Engineer: The target is the molybdopterin synthase sulfur carrier subunit from Pseudomonadota: MNHAVRILYFASLREHVGIAEEDLRIDAGTTVHHLLERLRARDSTWAQALGPSQRIMVSVNQELARPETPLGAGDEVAFFPPVTGG

The starting nanobody, numbered sequentially, is: EVQLVESGGGLVQPGGSLRLSCAASGFTLSSYFMSWVRQAPGKGLEWVAVIIGNFNVKDYVDSVKGRFTISRDNAKKSLYLQMNSLRAEDTAVYYCARTTGGFSGASSGYGVRGQGTLVTVSS

Modelled complex:
Amino acid sequence: MNHAVRILYFASLREHVGIAEEDLRIDAGTTVHHLLERLRARDSTWAQALGPSQRIMVSVNQELARPETPLGAGDEVAFFPPVTGG
Amino acid sequence: EVQLVESGGGLVQPGGSLRLSCAASGFTLSSYFMSWVRQAPGKGLEWVAVIIGNFNVKDYVDSVKGRFTISRDNAKKSLYLQMNSLRAEDTAVYYCARTTGGFSGASSGYGVRGQGTLVTVSS
């Protein structure tokens, strides 16, 4: 329980994957990169939405994050597309 | 102390426009995901729009896309909701809120919000 993150999906990502939020259990040492790979592995919809050719912005606790950013229990991770005017 | 104060509500006819304002104090507005939520008579809170941190990324509930625009003025410490092409179903008390997690209709994600401003869309 205490090893979970809250994940939020915005804009075209929310529409593509069909959910706005979820809690996900993580192991110690999980980074943003590891989380993305786990989400991509769910099915073809998730692989397309979060695929390596997609430009995806990530925040952790409302601060812009990098692939190497480590995640801790209780963190809030948000995925959203780059600004495009909407 | 942290405060959010909404204004700009009123009575408008269908098809009309209103601009809601939210004055923020006691915190740095651009450091938070900021939202507009609404509560129609007899209903729960519904998320309407969000502006994500200082990235200027915006998202809306499907029923208002193309009609509503969220914006922020950090120098004036204000959040706005421009509402165009208003419909009767937009009638609600509108709140601005500091988002603390979850958007999908859960009221627990909107712990810091103002008193609300009433929008009535009626002939």

Analyst: All structures and binding outcomes here are computed, not measured.

Engineer: Would the binder replacements F33->Y + G101->N + S104->Y hurt binding?

Analyst: The starting design has no reliable pose, so its contacts are unknown. Yes, predicted binding suffers, and the variant has no clear placement either.

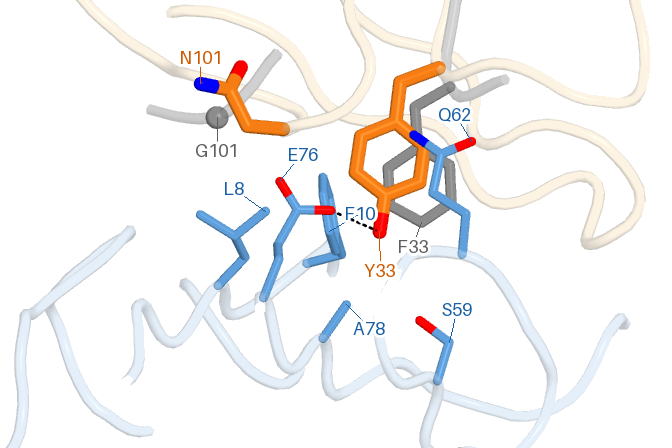
F33->Y + G101->N near target F10, Q62 and E76, with old side chains gray, new ones orange and target residues blue. Throughout, dashed lines are the polar contacts of just the one model drawn; only those that persist from model to model count as bonds in the text.

Engineer: What's the verdict on Y32->M + F55->V + F103->R?

Analyst: Unfavorable: weaker predicted binding. Each CDR loop loses an aromatic ring, but without a dependable pose the cause is unclear.

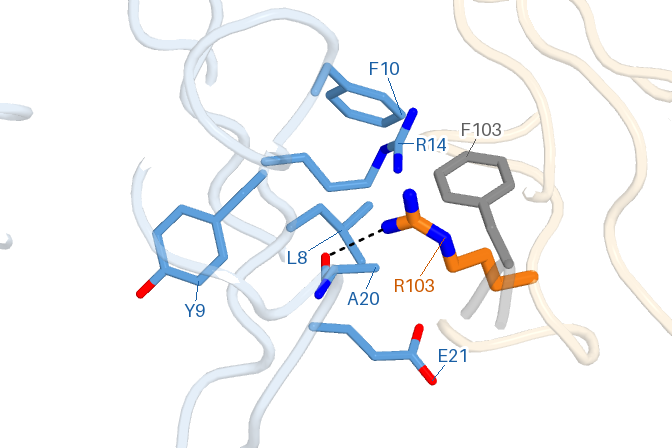
F103->R near target F10, R14 and E21.

Engineer: Should I expect I52->R + D59->L + F103->M to change binding?

Analyst: Yes, for the worse, the prediction says. CDR2 becomes more positive, and the placement stays uncertain.

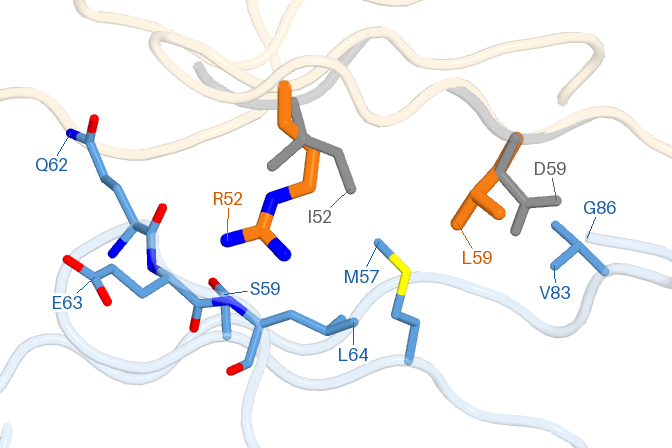
I52->R + D59->L near target Q62, E63 and V83.

Engineer: With I52->L + D59->E + G101->Y, is binding tightened or loosened?

Analyst: Loosened, as modelled, with no trustworthy contacts to explain why.

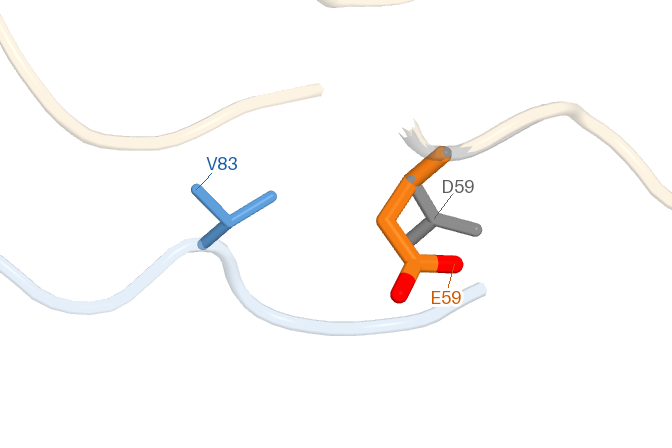
D59->E near target V83.

Engineer: Would F55->I + D59->E + F103->W set binding back?

Analyst: Yes, it is predicted to. These replacements largely preserve chemical character while changing size, and no firm pose emerges.

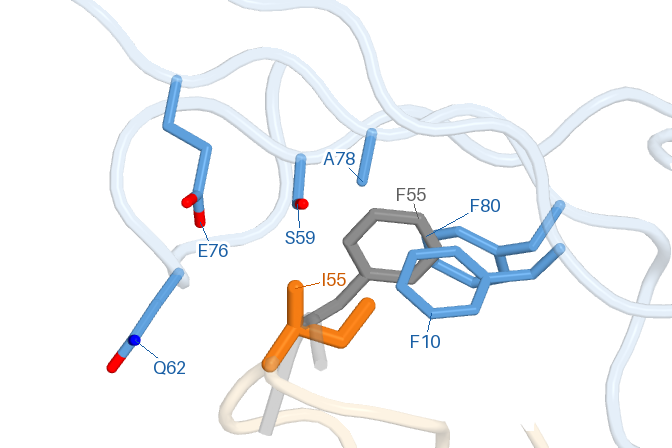
F55->I near target F10, A78 and F80.

Engineer: What's the verdict on V50->Y + D59->L + F103->L?

Analyst: Unfavorable: computed binding weakens. Adding a ring and removing a charge in CDR2 leaves the placement unresolved.

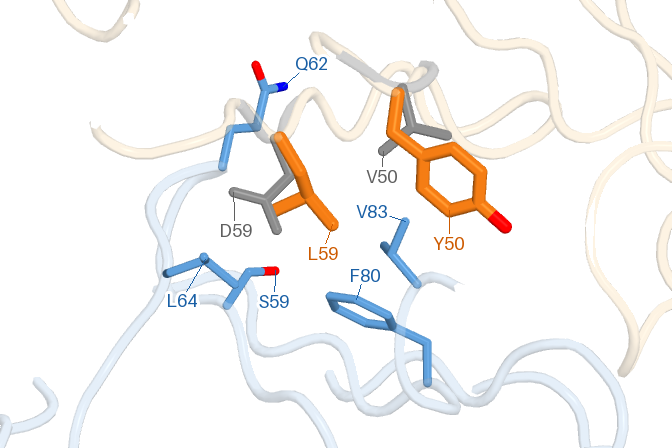
V50->Y + D59->L near target L64, F80 and V83.

Engineer: Does F33->S + I52->L + N56->Y leave binding as it is, or change it?

Analyst: It changes predicted binding for the worse, again without a pose to interpret.

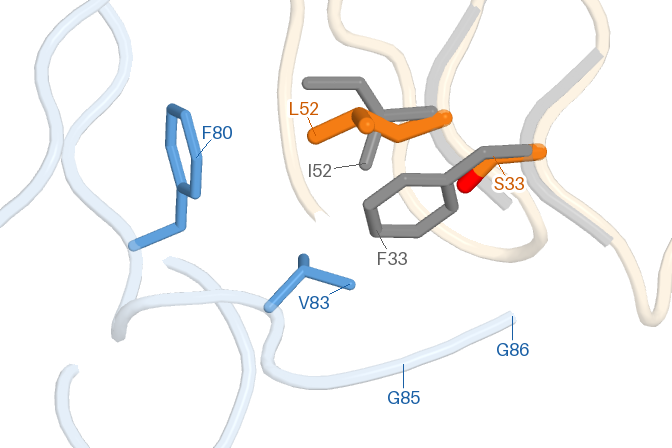
F33->S + I52->L near target F80 and V83.

Engineer: Is binding tighter or looser with S31->N + F33->W + F103->G?

Analyst: Looser, by the look of the prediction. CDR1 gains bulk and CDR3 loses it, but where either sits is uncertain.

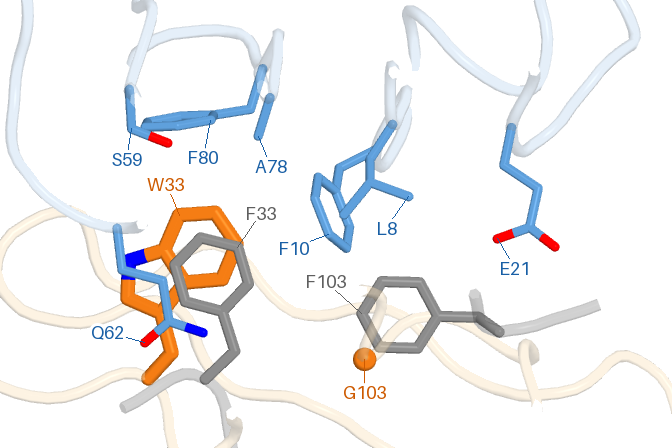
F33->W + F103->G near target L8, F10 and Q62.

Engineer: Would F55->A + G102->S + F103->K harm binding?

Analyst: Yes, modelled binding declines, with no reliable contacts to read. The starting sequence remains the working design.

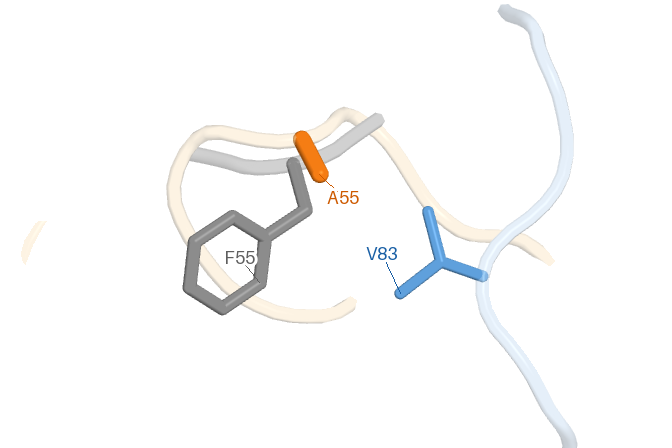
F55->A near target V83.

Engineer: What's the verdict on G101->R + G105->P + A106->F, all in CDR3?

Analyst: The old residues have no established contacts. Favorable: far stronger predicted binding, and this becomes the working design.

A defined pose appears. Binder R101 hydrogen-bonds to the backbone of target N61 and rests against target Q62. Binder P105 and F106 both meet target L8 and F10, and F106 also reaches target R14 and A20. The two rings probably cover a hydrophobic patch on the target's strands, while replacing two glycines may stiffen the loop. No single replacement can take the credit.

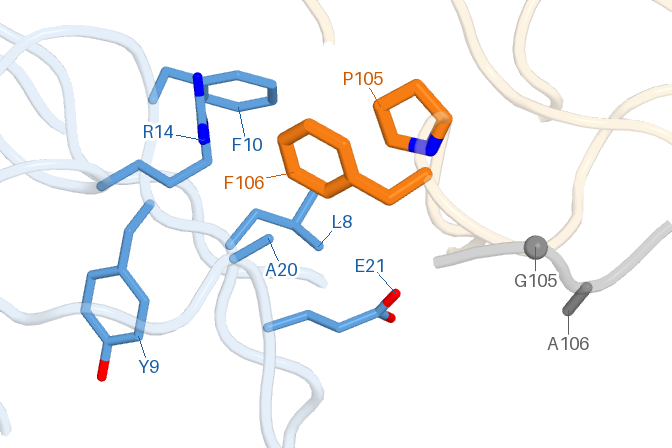
G105->P + A106->F near target L8, F10, R14 and A20, with the old binder laid onto the new pose.

Engineer: Should I expect I52->L + T100->S + S108->G to leave binding intact?

Analyst: Binder I52 lies against target F10 and F80, while T100 grazes target Q62 and S108 grazes target R6. Expect a large change for the better in predicted binding, making this the working design.

Binder L52 keeps both aromatic partners, S100 makes a backbone hydrogen bond to target Q62, and G108 has no lasting contact. Binder F55 moves from target M57 to S59, and binder V57 and K58 let go of target T84. Leucine may fit the rings better, or CDR3 may settle more easily, but these modest contact changes don't fully explain so large a gain.

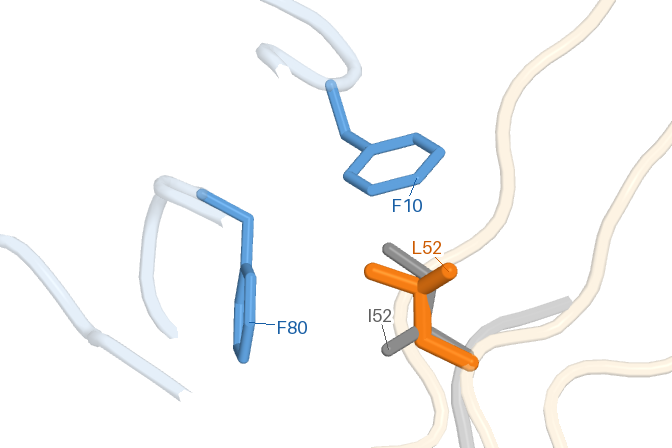
I52->L beside target F10 and F80.

Engineer: With Y32->D + V50->Y + G102->S, is binding tightened or loosened?

Analyst: Binder Y32 brushes target Q62, V50 sits against target F10, and the G102 backbone hydrogen-bonds to target E76. Greatly loosened, as modelled.

The pose becomes uncertain. Tyrosine may be too large for valine's place, or the loop may need glycine's flexibility, but this step cannot separate the replacements.

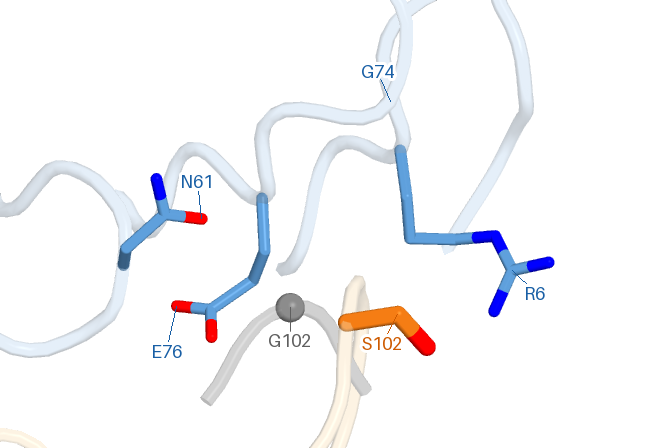
G102->S near target R6, N61 and E76, with the variant laid onto the earlier pose.

Engineer: Would S31->N + R101->K + F106->H disrupt binding?

Analyst: Binder S31 skims target Q62. R101 bonds to the target's N61 backbone and forms a salt bridge with its E63, and F106 contacts target L8, F10, R14, A20 and E21. Yes, predicted binding weakens.

Binder N31 still only skims target Q62. K101 keeps the salt bridge and leans on target Q62 but loses the backbone bond, while H106 retains just target F10 and A20. Positive charge alone may not substitute for arginine's hydrogen bonding, and the smaller, more polar histidine probably covers the patch less well.

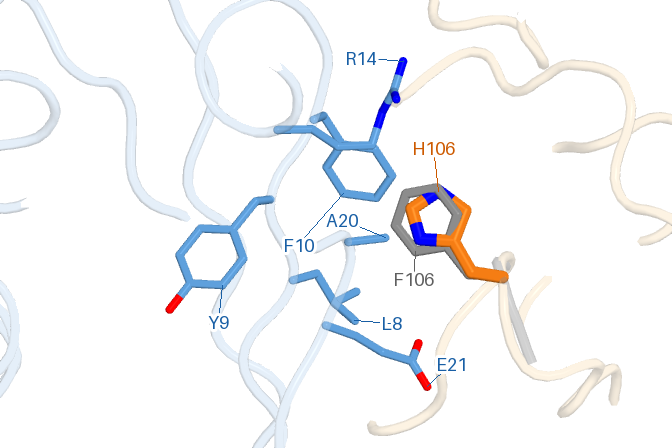
F106->H near target L8, F10 and A20.

Engineer: What's the verdict on D59->I + S100->N + F106->M?

Analyst: Binder D59 touches target F10 and A11, hydrogen-bonds to the A11 backbone and pairs with target R14, though it lies near the like charge of target E15. S100 bonds to target Q62, and F106 covers the patch around target L8. Unfavorable: far weaker predicted binding.

No dependable pose remains. Isoleucine cannot supply aspartate's polar bonds, and methionine lacks a flat ring, so either could contribute.

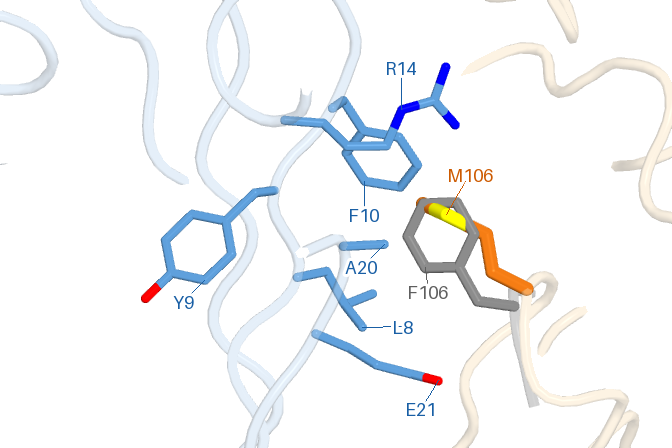
F106->M near target L8, F10 and R14.

Engineer: Should I expect G102->L + F106->P + S107->R to change binding?

Analyst: Binder G102 bonds to target E76, F106 occupies its patch, and S107 lightly touches target R6 and E21. Yes, predicted binding changes much for the worse.

The binder shifts. Its L102 meets target F10 and its F103 meets target A20, but P106 and R107 find no stable partner. Binder T99, S100 and R101 lose their hydrogen bonds to target Q62 and N61, and R101 ends up near the target's positive R6. Losing both the glycine and the aromatic ring probably reshapes CDR3.

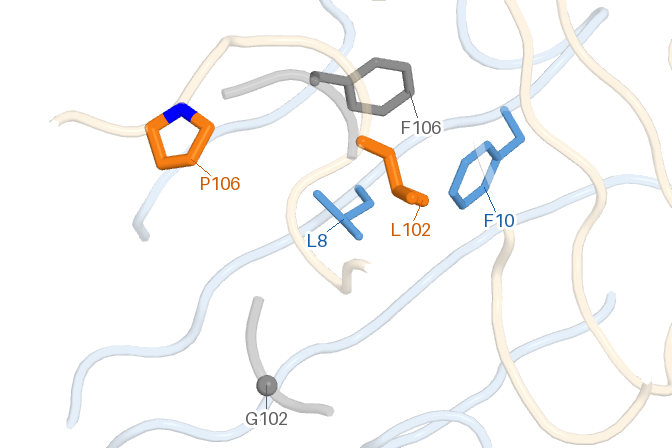
G102->L + F106->P near target L8 and F10, with the old binder laid onto the new pose.

Engineer: Does S31->Q + F55->Y + S107->R tighten or loosen binding?

Analyst: Binder F55 rests on target S59, L64 and F80, while S31 and S107 make only glancing contact. It loosens predicted binding sharply.

Yet binder Y55 gains hydrogen bonds to the backbone of target Q62 and L64, R107 forms a salt bridge with target E21, and Q31 stays peripheral. The contacts don't readily explain the drop. Repulsion between binder R107 and target R6, or the cost of burying a hydroxyl, may offset the new bonds.

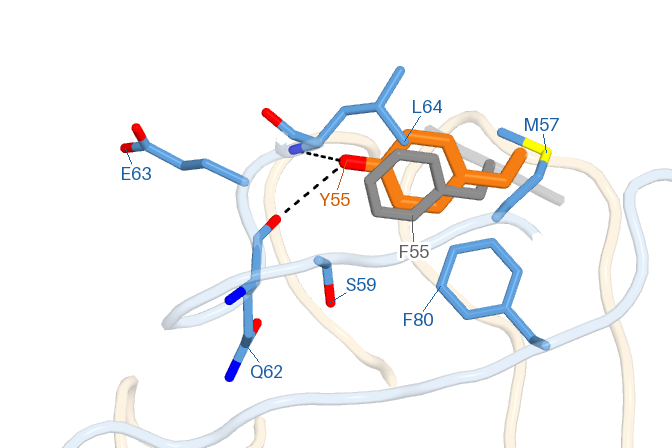
F55->Y near target Q62, L64 and F80.

Engineer: Would P105->L + F106->N + S107->K disrupt binding?

Analyst: Binder P105 and F106 share target F10, with S107 at the edge by target R6 and E21. Yes, computed binding is weaker.

Neither L105 nor N106 holds a steady contact. Binder K107 pairs with target D23 but approaches target R6, and F55 regains target M57. The hydrogen bonds from binder S100 and R101 disappear, suggesting that uncovering the hydrophobic patch also unsettles the rest of the loop.

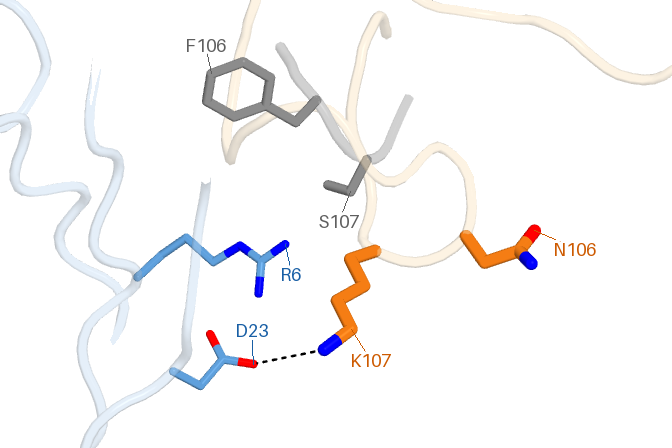
F106->N + S107->K near target R6 and D23, with the old binder laid onto the new pose.

Engineer: What's the verdict on Y32->A + L52->F + F106->Y?

Analyst: Binder Y32 grazes target Q62, L52 lies against target F10 and F80, and F106 spans the patch around target L8. Unfavorable: much weaker predicted binding.

The placement is no longer reliable. Extra bulk at binder position 52 or a hydroxyl at 106 may spoil a close fit, though losing Y32 could also matter.

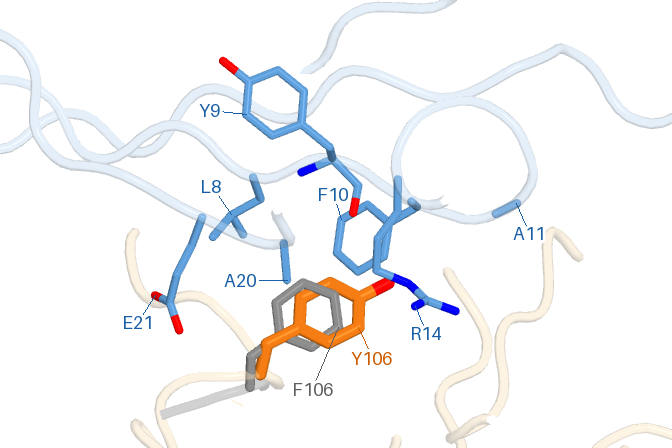
F106->Y near target L8, F10 and R14, with the variant laid onto the earlier pose.

Engineer: Which design comes out best?

Analyst: The working design carrying I52->L + T100->S + G101->R + G105->P + A106->F + S108->G, with a confident pose and far stronger predicted binding than the start: EVQLVESGGGLVQPGGSLRLSCAASGFTLSSYFMSWVRQAPGKGLEWVAVILGNFNVKDYVDSVKGRFTISRDNAKKSLYLQMNSLRAEDTAVYYCARTSRGFSPFSGGYGVRGQGTLVTVSS

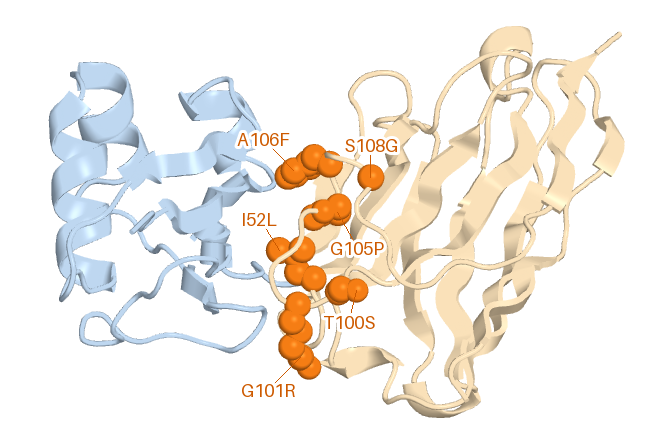
The final complex, with the target pale blue, the binder pale orange and side chains that differ from the start as orange spheres.

Engineer: What does this target want from a binder?

Analyst: The predictions favor close hydrophobic cover of target F10, supplied by binder F33, V50, L52, P105 and F106, and of target F80, supplied by binder L52, F55 and V57.

Around that core they favor polar partners: aspartate at binder 59 for target R14 and the A11 backbone, and arginine at binder 101 for target E63 and the N61 backbone. The backbones of binder F33, T99 and S100 hold target Q62, and that of the flexible G102 holds target E76.

Because replacements come in groups, the cautions are inferences. The predictions disfavor replacing binder F106, adding bulk at 50, 52 or 102, removing the acid at 59, and placing a positive charge at 107 beside target R6. Extra hydrogen bonds or salt bridges do not by themselves ensure better predicted binding.